Side-chain changes in a minibinder against a CDI immunity protein

The target is a CDI immunity protein domain-containing protein from Bacillales. Its site combines a partly hydrophobic helix face with proline-containing loops, bordered by several glutamates.

Target sequence: MSEEVFIIEEFSEKVELMRLYYKIIGDGKFMEAIENFKNKQGFGIDPVCCIFANEYQPGEEGYFGETGVNFSIQPPMAEVEENAIVDENVFFQYLTEAGEDYLTRRPQDRTRVEVSLKELKEILNLS

Starting 63-residue minibinder: SDLVGYTILSQTPIQIAPDEYLVIFHLLDEDGKRFVGFAIIPEDASDDPNDWDVHILRWKDRR

In silico complex, binder last:
Amino acid sequence: MSEEVFIIEEFSEKVELMRLYYKIIGDGKFMEAIENFKNKQGFGIDPVCCIFANEYQPGEEGYFGETGVNFSIQPPMAEVEENAIVDENVFFQYLTEAGEDYLTRRPQDRTRVEVSLKELKEILNLS
Amino acid sequence: SDLVGYTILSQTPIQIAPDEYLVIFHLLDEDGKRFVGFAIIPEDASDDPNDWDVHILRWKDRR
């Protein structure tokens, strides 16, 4: 039995997977995910994960390049493992979108979210 | 109920925190189209899935 893996190439499908990731981890884990991201560490629950390129070495199973972020979803949420690889600019764009969505439900956390995202933007060296 | 009009093919609970579950549904609509659903529920939630907020997505056939 071989493990089946699907690499998403269509950008609109990558966006769908990133949005699904934040929906599945939920509001209860959103800030924890950001704190991991600030350390360039991934975060996930069964069946979804977000992993940074620096967590792999060349030649290691799962390696997808020197930079970027891989969002994945596993059975039973999908038929096979699916992977959406995006650069850090795209990662940050959709994290920001998820943050604004989170804040519609938890406005009391606005300062925490804004501070954390600003710090992360600096850590990722984005303009 | 978000599940009205669907036949539940399977229901898979995953504990994601001491007091919280992710429940994944495989669903079939009346036209035979497949869907995946999920709900995030507290440990003490109703046992009836019709009481839950279920997010439903089209199933993508990757094979």

All structures and binding outcomes described here are computed rather than measured. The binder lays four strands against target L20, I24, P47, P76 and M77, while its C-terminal loop reaches the glutamates. Each step alters the best design so far, called the reference, and its changes are carried forward only where stated.

In step 1, the binder carrying F38P+K60R shows a predicted loss of affinity against the starting reference. On strand 3, F38 touches target L20, K23, I24 and M77, whereas proline reaches only the last two and generally suits strands poorly. In the loop, R60 keeps the salt bridge to target E16 and adds one to E82, which apparently cannot compensate.

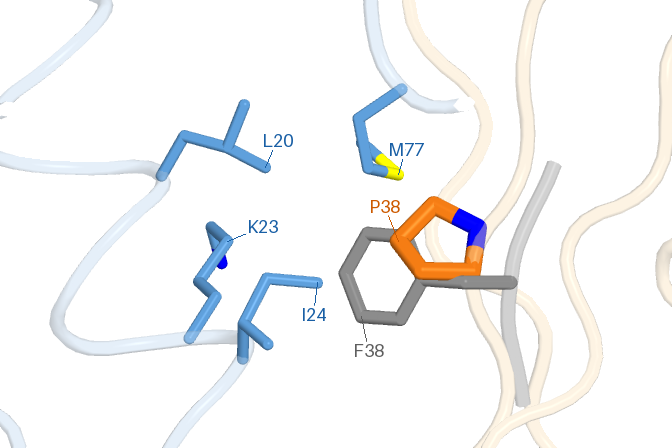
Binder change F38P beside target L20, K23, I24 and M77, with the old side chain gray, the new one orange and target residues blue. Dashes in these pictures mark polar contacts in a single prediction; the discussion ignores those that don't recur across predictions.

Step 2, A17D+L57Q, has a favorable predicted effect on binding, and both changes enter the reference. On strand 1, D17 turns a marginal contact with target K29 into a salt bridge, replacing the one from binder E20. On strand 4, Q57 loosens the contact with target L20. The new charge pairing may explain the gain, but neither change is tested alone.

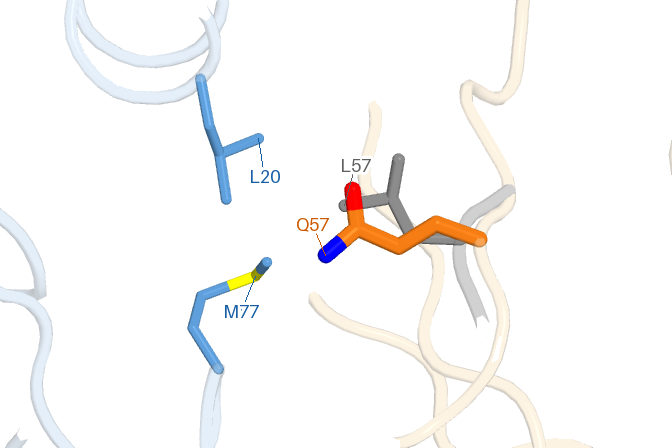
Binder change L57Q beside target L20 and M77.

Much weaker binding is computed for step 3, I24F+Q57L. On strand 2, binder I24 rests against target P47, P76 and M77. Phenylalanine loses P76, and binder T12, I16 and L22 each lose a contact too. Although L57 regains its packing against target L20, the spread of losses suggests that the larger ring lifts the sheet.

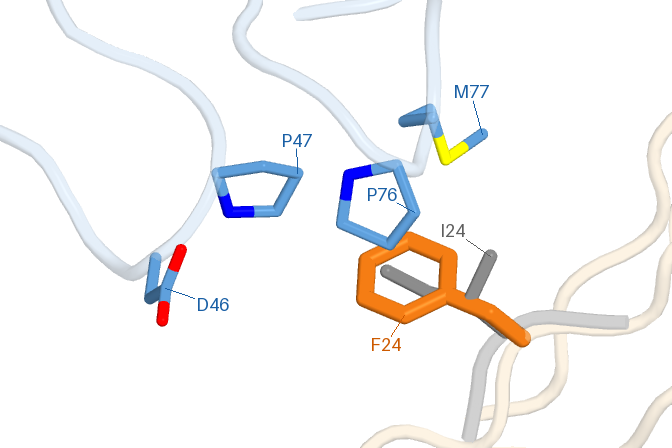
Binder change I24F beside target D46, P47, P76 and M77.

The modelled outcome of step 4, I40L+K60H, is essentially unchanged engagement of the target. On strand 3, I40 lies against target I24, while leucine only skims K23 through G26. H60 replaces the salt bridge to target E16 with a hydrogen bond. Both positions appear to allow some latitude.

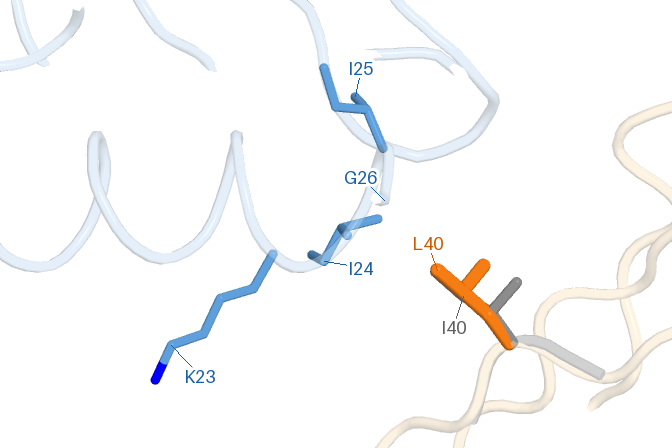
Binder change I40L beside target K23, I24, I25 and G26.

Compared with the reference, T12L+W59R in step 5 shows a large loss of predicted affinity. L12 on strand 1 preserves the contact with target P76. In the loop, W59 covers target A78 and E79, but arginine retains only E79, and binder R62 loses its backbone hydrogen bond to that residue. A complementary charge may be a poor substitute for the broad ring.

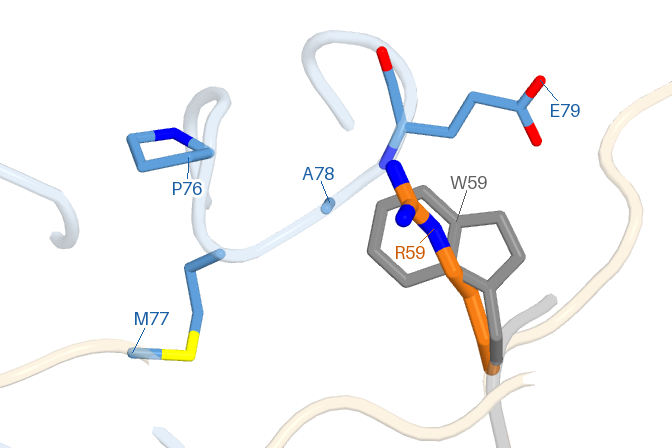
Binder change W59R beside target P76, M77, A78 and E79.

Step 6, I14M+D61N, has a roughly neutral predicted effect. On strand 1, methionine keeps isoleucine's contact with target D46 and also reaches P76. N61 removes a negative charge from beside target E79. Both seem chemically helpful, so the contacts do not explain the absence of a gain.

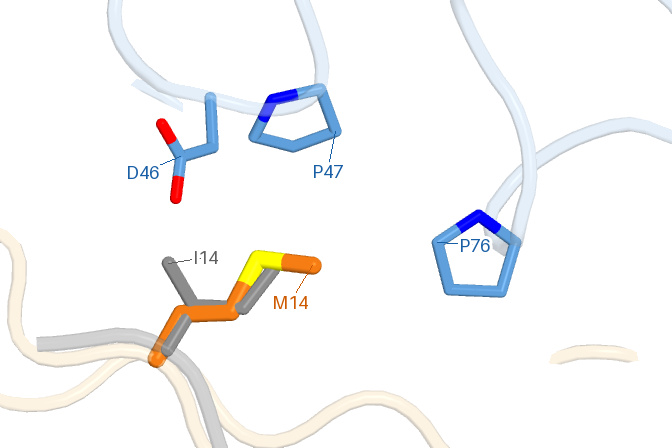
Binder change I14M beside target D46, P47 and P76.

Weaker binding is computed for step 7, H55Y+W59Y. On strand 4, H55 has no stable partner in the reference, while tyrosine meets target L20 and K23. Y59 still covers target A78 and E79, although the backbone hydrogen bond from binder R62 again disappears. The smaller ring may support the loop less well, but a cost from Y55 cannot be excluded.

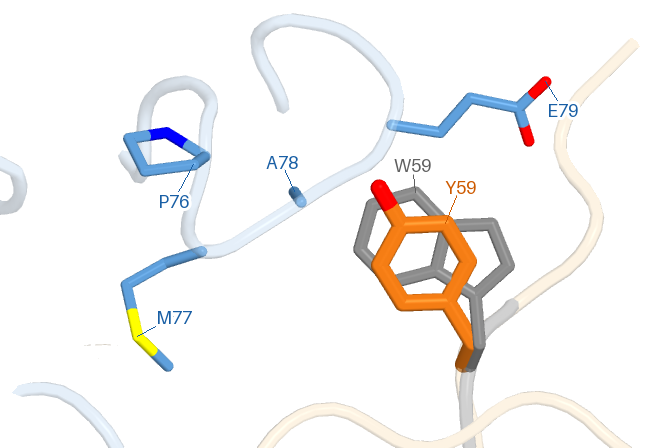
Binder change W59Y beside target P76, M77, A78 and E79.

The predicted outcome of step 8, D17N+E20D, is a loss of engagement. Neutral N17 gives up the salt bridge to target K29, while position 20 on strand 2 has no lasting contact in either form. Binder L22, I24 and R62 also shed contacts. Because asparagine is close to aspartate in size, the result is consistent with a role for charge at position 17.

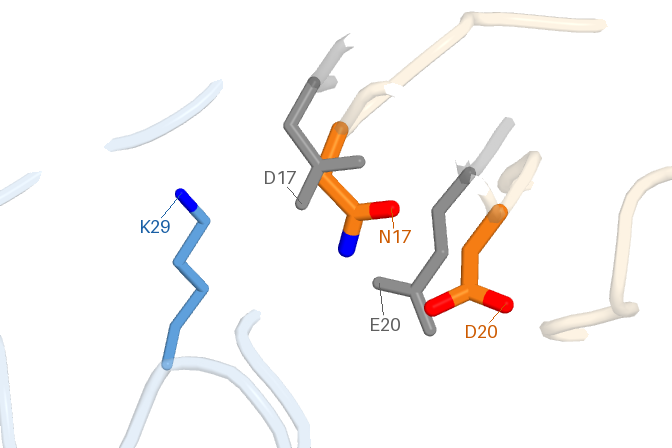
Binder changes D17N+E20D beside target K29.

In step 9, the binder carrying I16V+R62E shows about the same predicted affinity as the reference. V16 on strand 1 retains target K29 and I45. E62 forfeits all of arginine's interactions: packing with target F6, V80 and E82, salt bridges to E13 and E82, and the backbone hydrogen bond to E79. New contacts may compensate, as binder E20, W59 and R63 pick up target K29, M77 and F6, respectively.

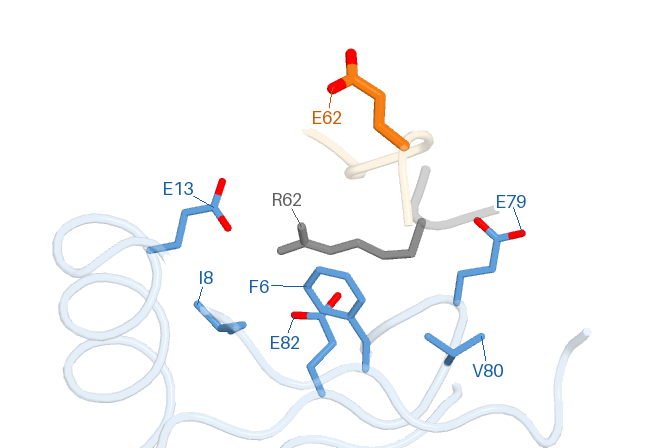
Binder change R62E beside target F6, E13, E79, V80 and E82.

Step 10, F38Y+R62E, has a strongly unfavorable predicted effect. Y38 loses target K23, E62 now sits near the like charge of target E79, and binder K60 loses its salt bridge. Since R62E is tolerated in step 9, suspicion falls on the added hydroxyl in a largely nonpolar patch, though the loop also settles differently here.

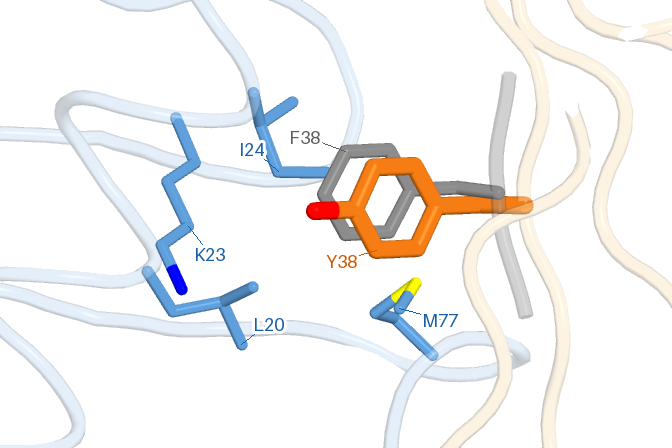
Binder change F38Y beside target L20, K23, I24 and M77.

Far weaker binding is computed for step 11, H26D+G37M. On strand 2, H26 forms a hydrogen bond to the backbone of target P76, which the shorter, negatively charged aspartate does not replace. On strand 3, M37 loses glycine's glancing contact with target M77. Either the missing bond or new bulk within the sheet could be responsible.

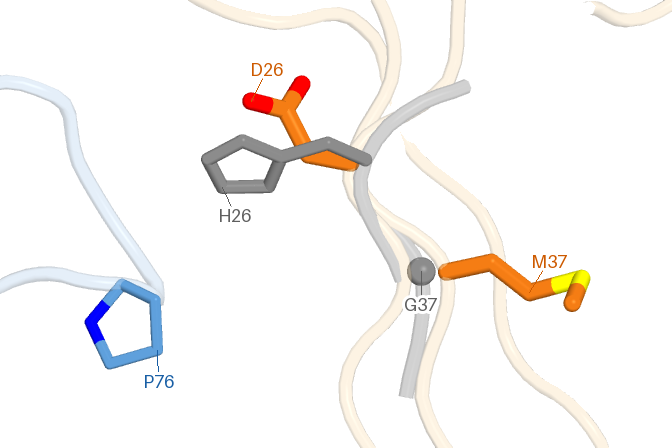
Binder changes H26D+G37M beside target P76.

The modelled outcome of step 12, F25L+D61E, is improved engagement, and this variant becomes the reference. Position 25 on strand 2 has no persistent target contact before or after. E61 only brushes target E79, without the close opposition of charges seen with D61. Binder Q57 settles against target L20, while binder I40 leaves target I24. Eased repulsion is plausible, but D61N brings no gain in step 6, so an indirect effect of L25 may matter.

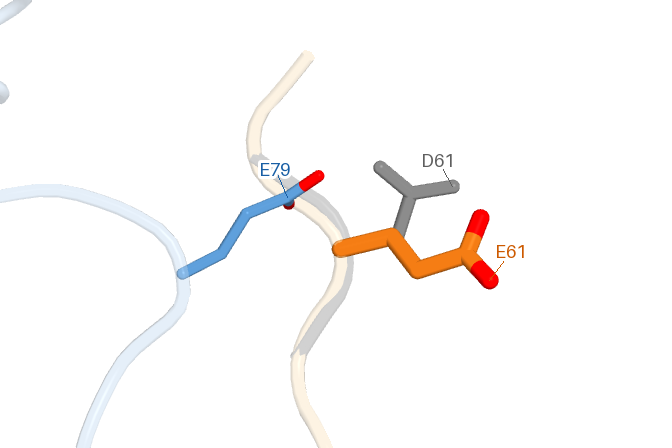
Binder change D61E beside target E79.

Against the new reference, D2P+R58P in step 13 shows little change in predicted affinity. Neither position, in the N-terminal loop and strand 4 respectively, holds the target before or after, which may be why proline is tolerated. Binder R63 loses its salt bridge to target E79 without evident cost.

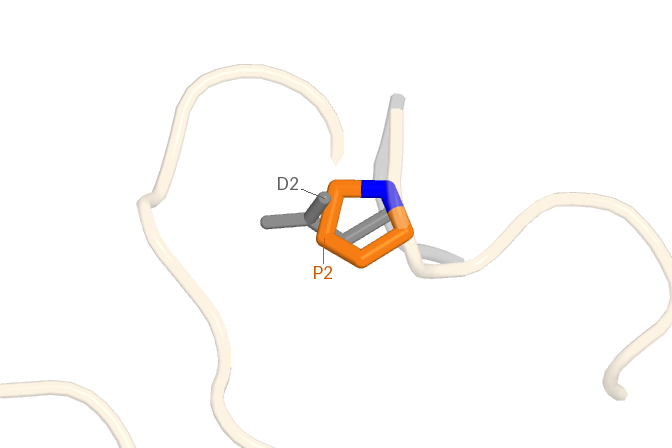
Binder change D2P, with no target residue near enough to draw.

Step 14, V54I+H55N, has a negligible predicted effect on binding. Loop position 54 remains without a target partner, and N55 gains only a faint contact with target K23. The bridge from binder R63 to target E79 again lapses. This edge of the binder seems to contribute little.

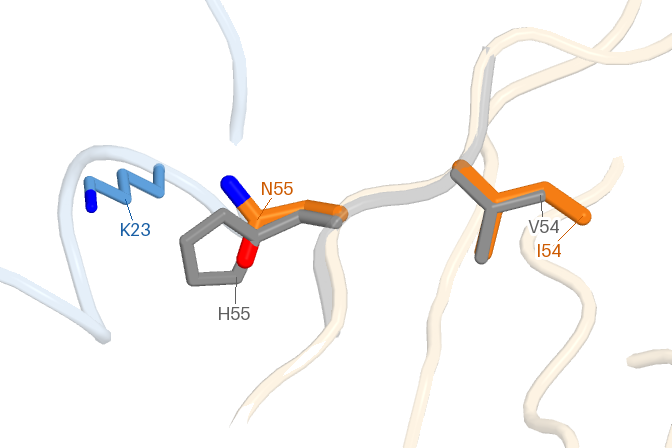
Binder changes V54I+H55N beside target K23.

Much weaker binding is computed for step 15, I16L+L22Y. L16 still meets target I45, and Y22 on strand 2 keeps leucine's partners, target I24 and P47. Only the bridge from binder R63 to target E79 disappears, a loss tolerated earlier, so the contacts leave the result unexplained. Tyrosine may be too large or polar for this spot.

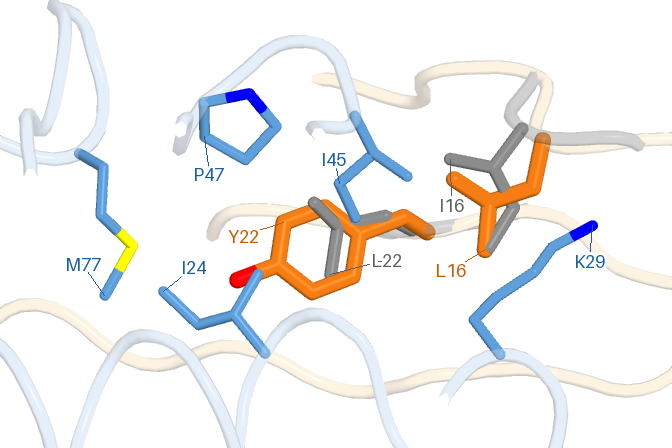
Binder changes I16L+L22Y beside target I24, K29, I45, P47 and M77.

The predicted outcome of step 16, D17Q+W59I, is a large loss of engagement. Q17 lies against target K29 but cannot form the salt bridge. I59 loses target A78, and binder R62 and R63 each lose an interaction with target E79. Weakening two separate parts of the interface at once probably accounts for the size of the drop.

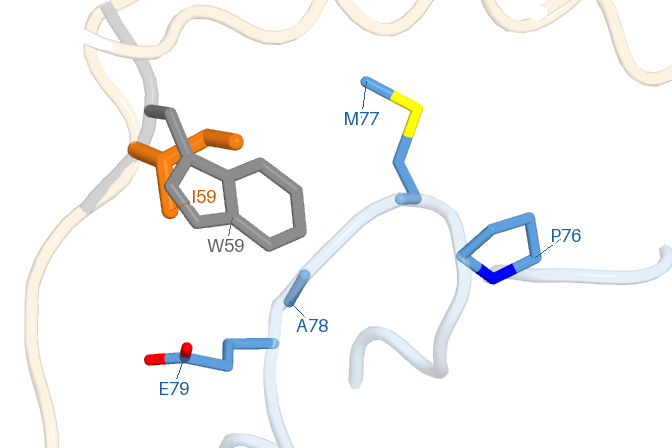
Binder change W59I beside target P76, M77, A78 and E79.

In step 17, the binder carrying I24R+V36T shows far lower predicted affinity than the reference. The variant cannot be placed reliably on the target, so its contacts are unknown. In the reference, binder I24 meets target P47, P76 and M77, and V36 on strand 3 also meets M77. Burying a charge and a hydroxyl there would probably be costly.

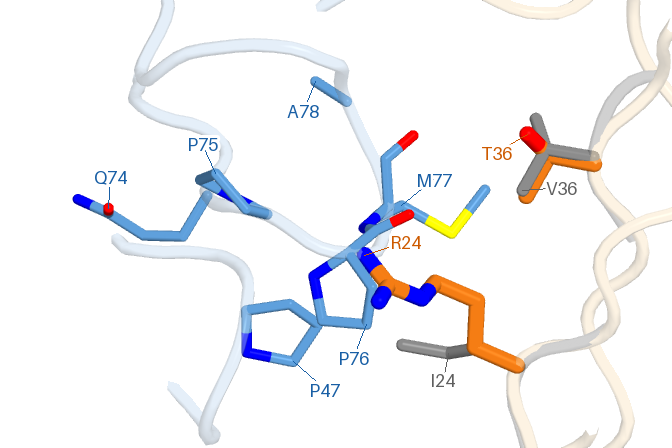
Binder changes I24R+V36T, overlaid on the reference pose, beside target P47, P76 and M77.

Step 18, E61L+R62M, has a strongly unfavorable predicted effect. L61 remains at the fringe of target E79, and M62 trades arginine's network for a slight contact with that residue. Binder R63 shifts from target E4 and E79 to F6 and E13. Given step 9, losing R62 seems an insufficient explanation, and two nonpolar side chains may simply suit this acidic border poorly.

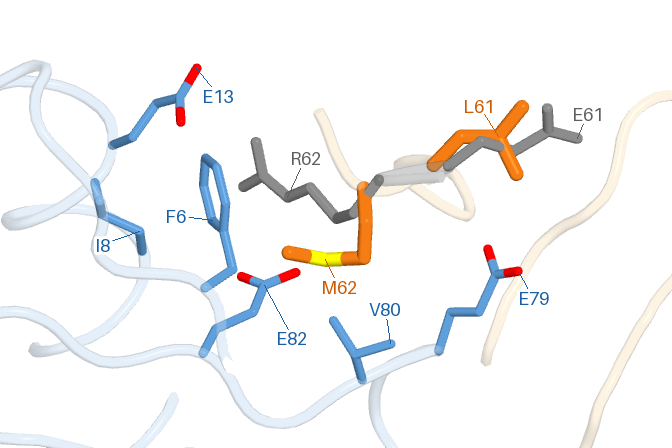
Binder changes E61L+R62M beside target F6, E13, E79, V80 and E82.

The best design overall comes from step 12 and carries A17D+F25L+L57Q+D61E. It is predicted to bind far better than the start, and its interface is modelled with confidence.

Final sequence: SDLVGYTILSQTPIQIDPDEYLVILHLLDEDGKRFVGFAIIPEDASDDPNDWDVHIQRWKERR

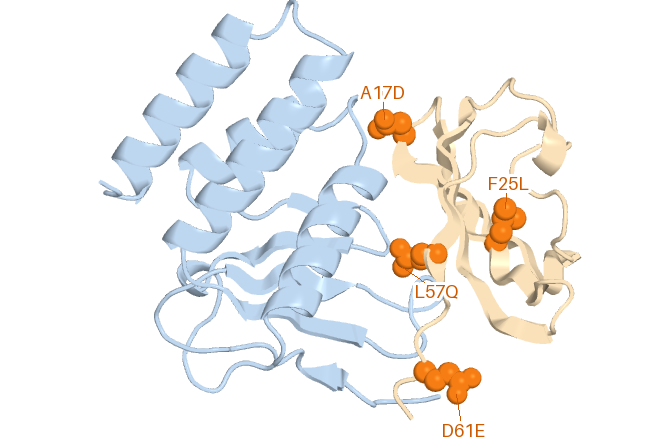
The final complex, with the target pale blue, the binder pale orange and side chains that differ from the start as orange spheres.

The predictions favor a nonpolar sheet face in which binder L22, I24, V36 and F38 cover target L20, I24, P47, P76 and M77. Around it, they favor a hydrogen-bond donor at binder position 26 for the target P76 backbone, an acid at 17 for target K29, and tryptophan at 59 over target A78 and E79. They also favor a polar tail, where binder K60, R62 and R63 pair with target glutamates, although individual salt bridges there appear dispensable.

Binder positions 14, 40 and 54 seem to tolerate conservative changes. The predictions argue against added bulk or polarity in the central patch, proline at 38, replacing W59, and making both 61 and 62 nonpolar. Because every step pairs two changes, these preferences for single positions remain inferences.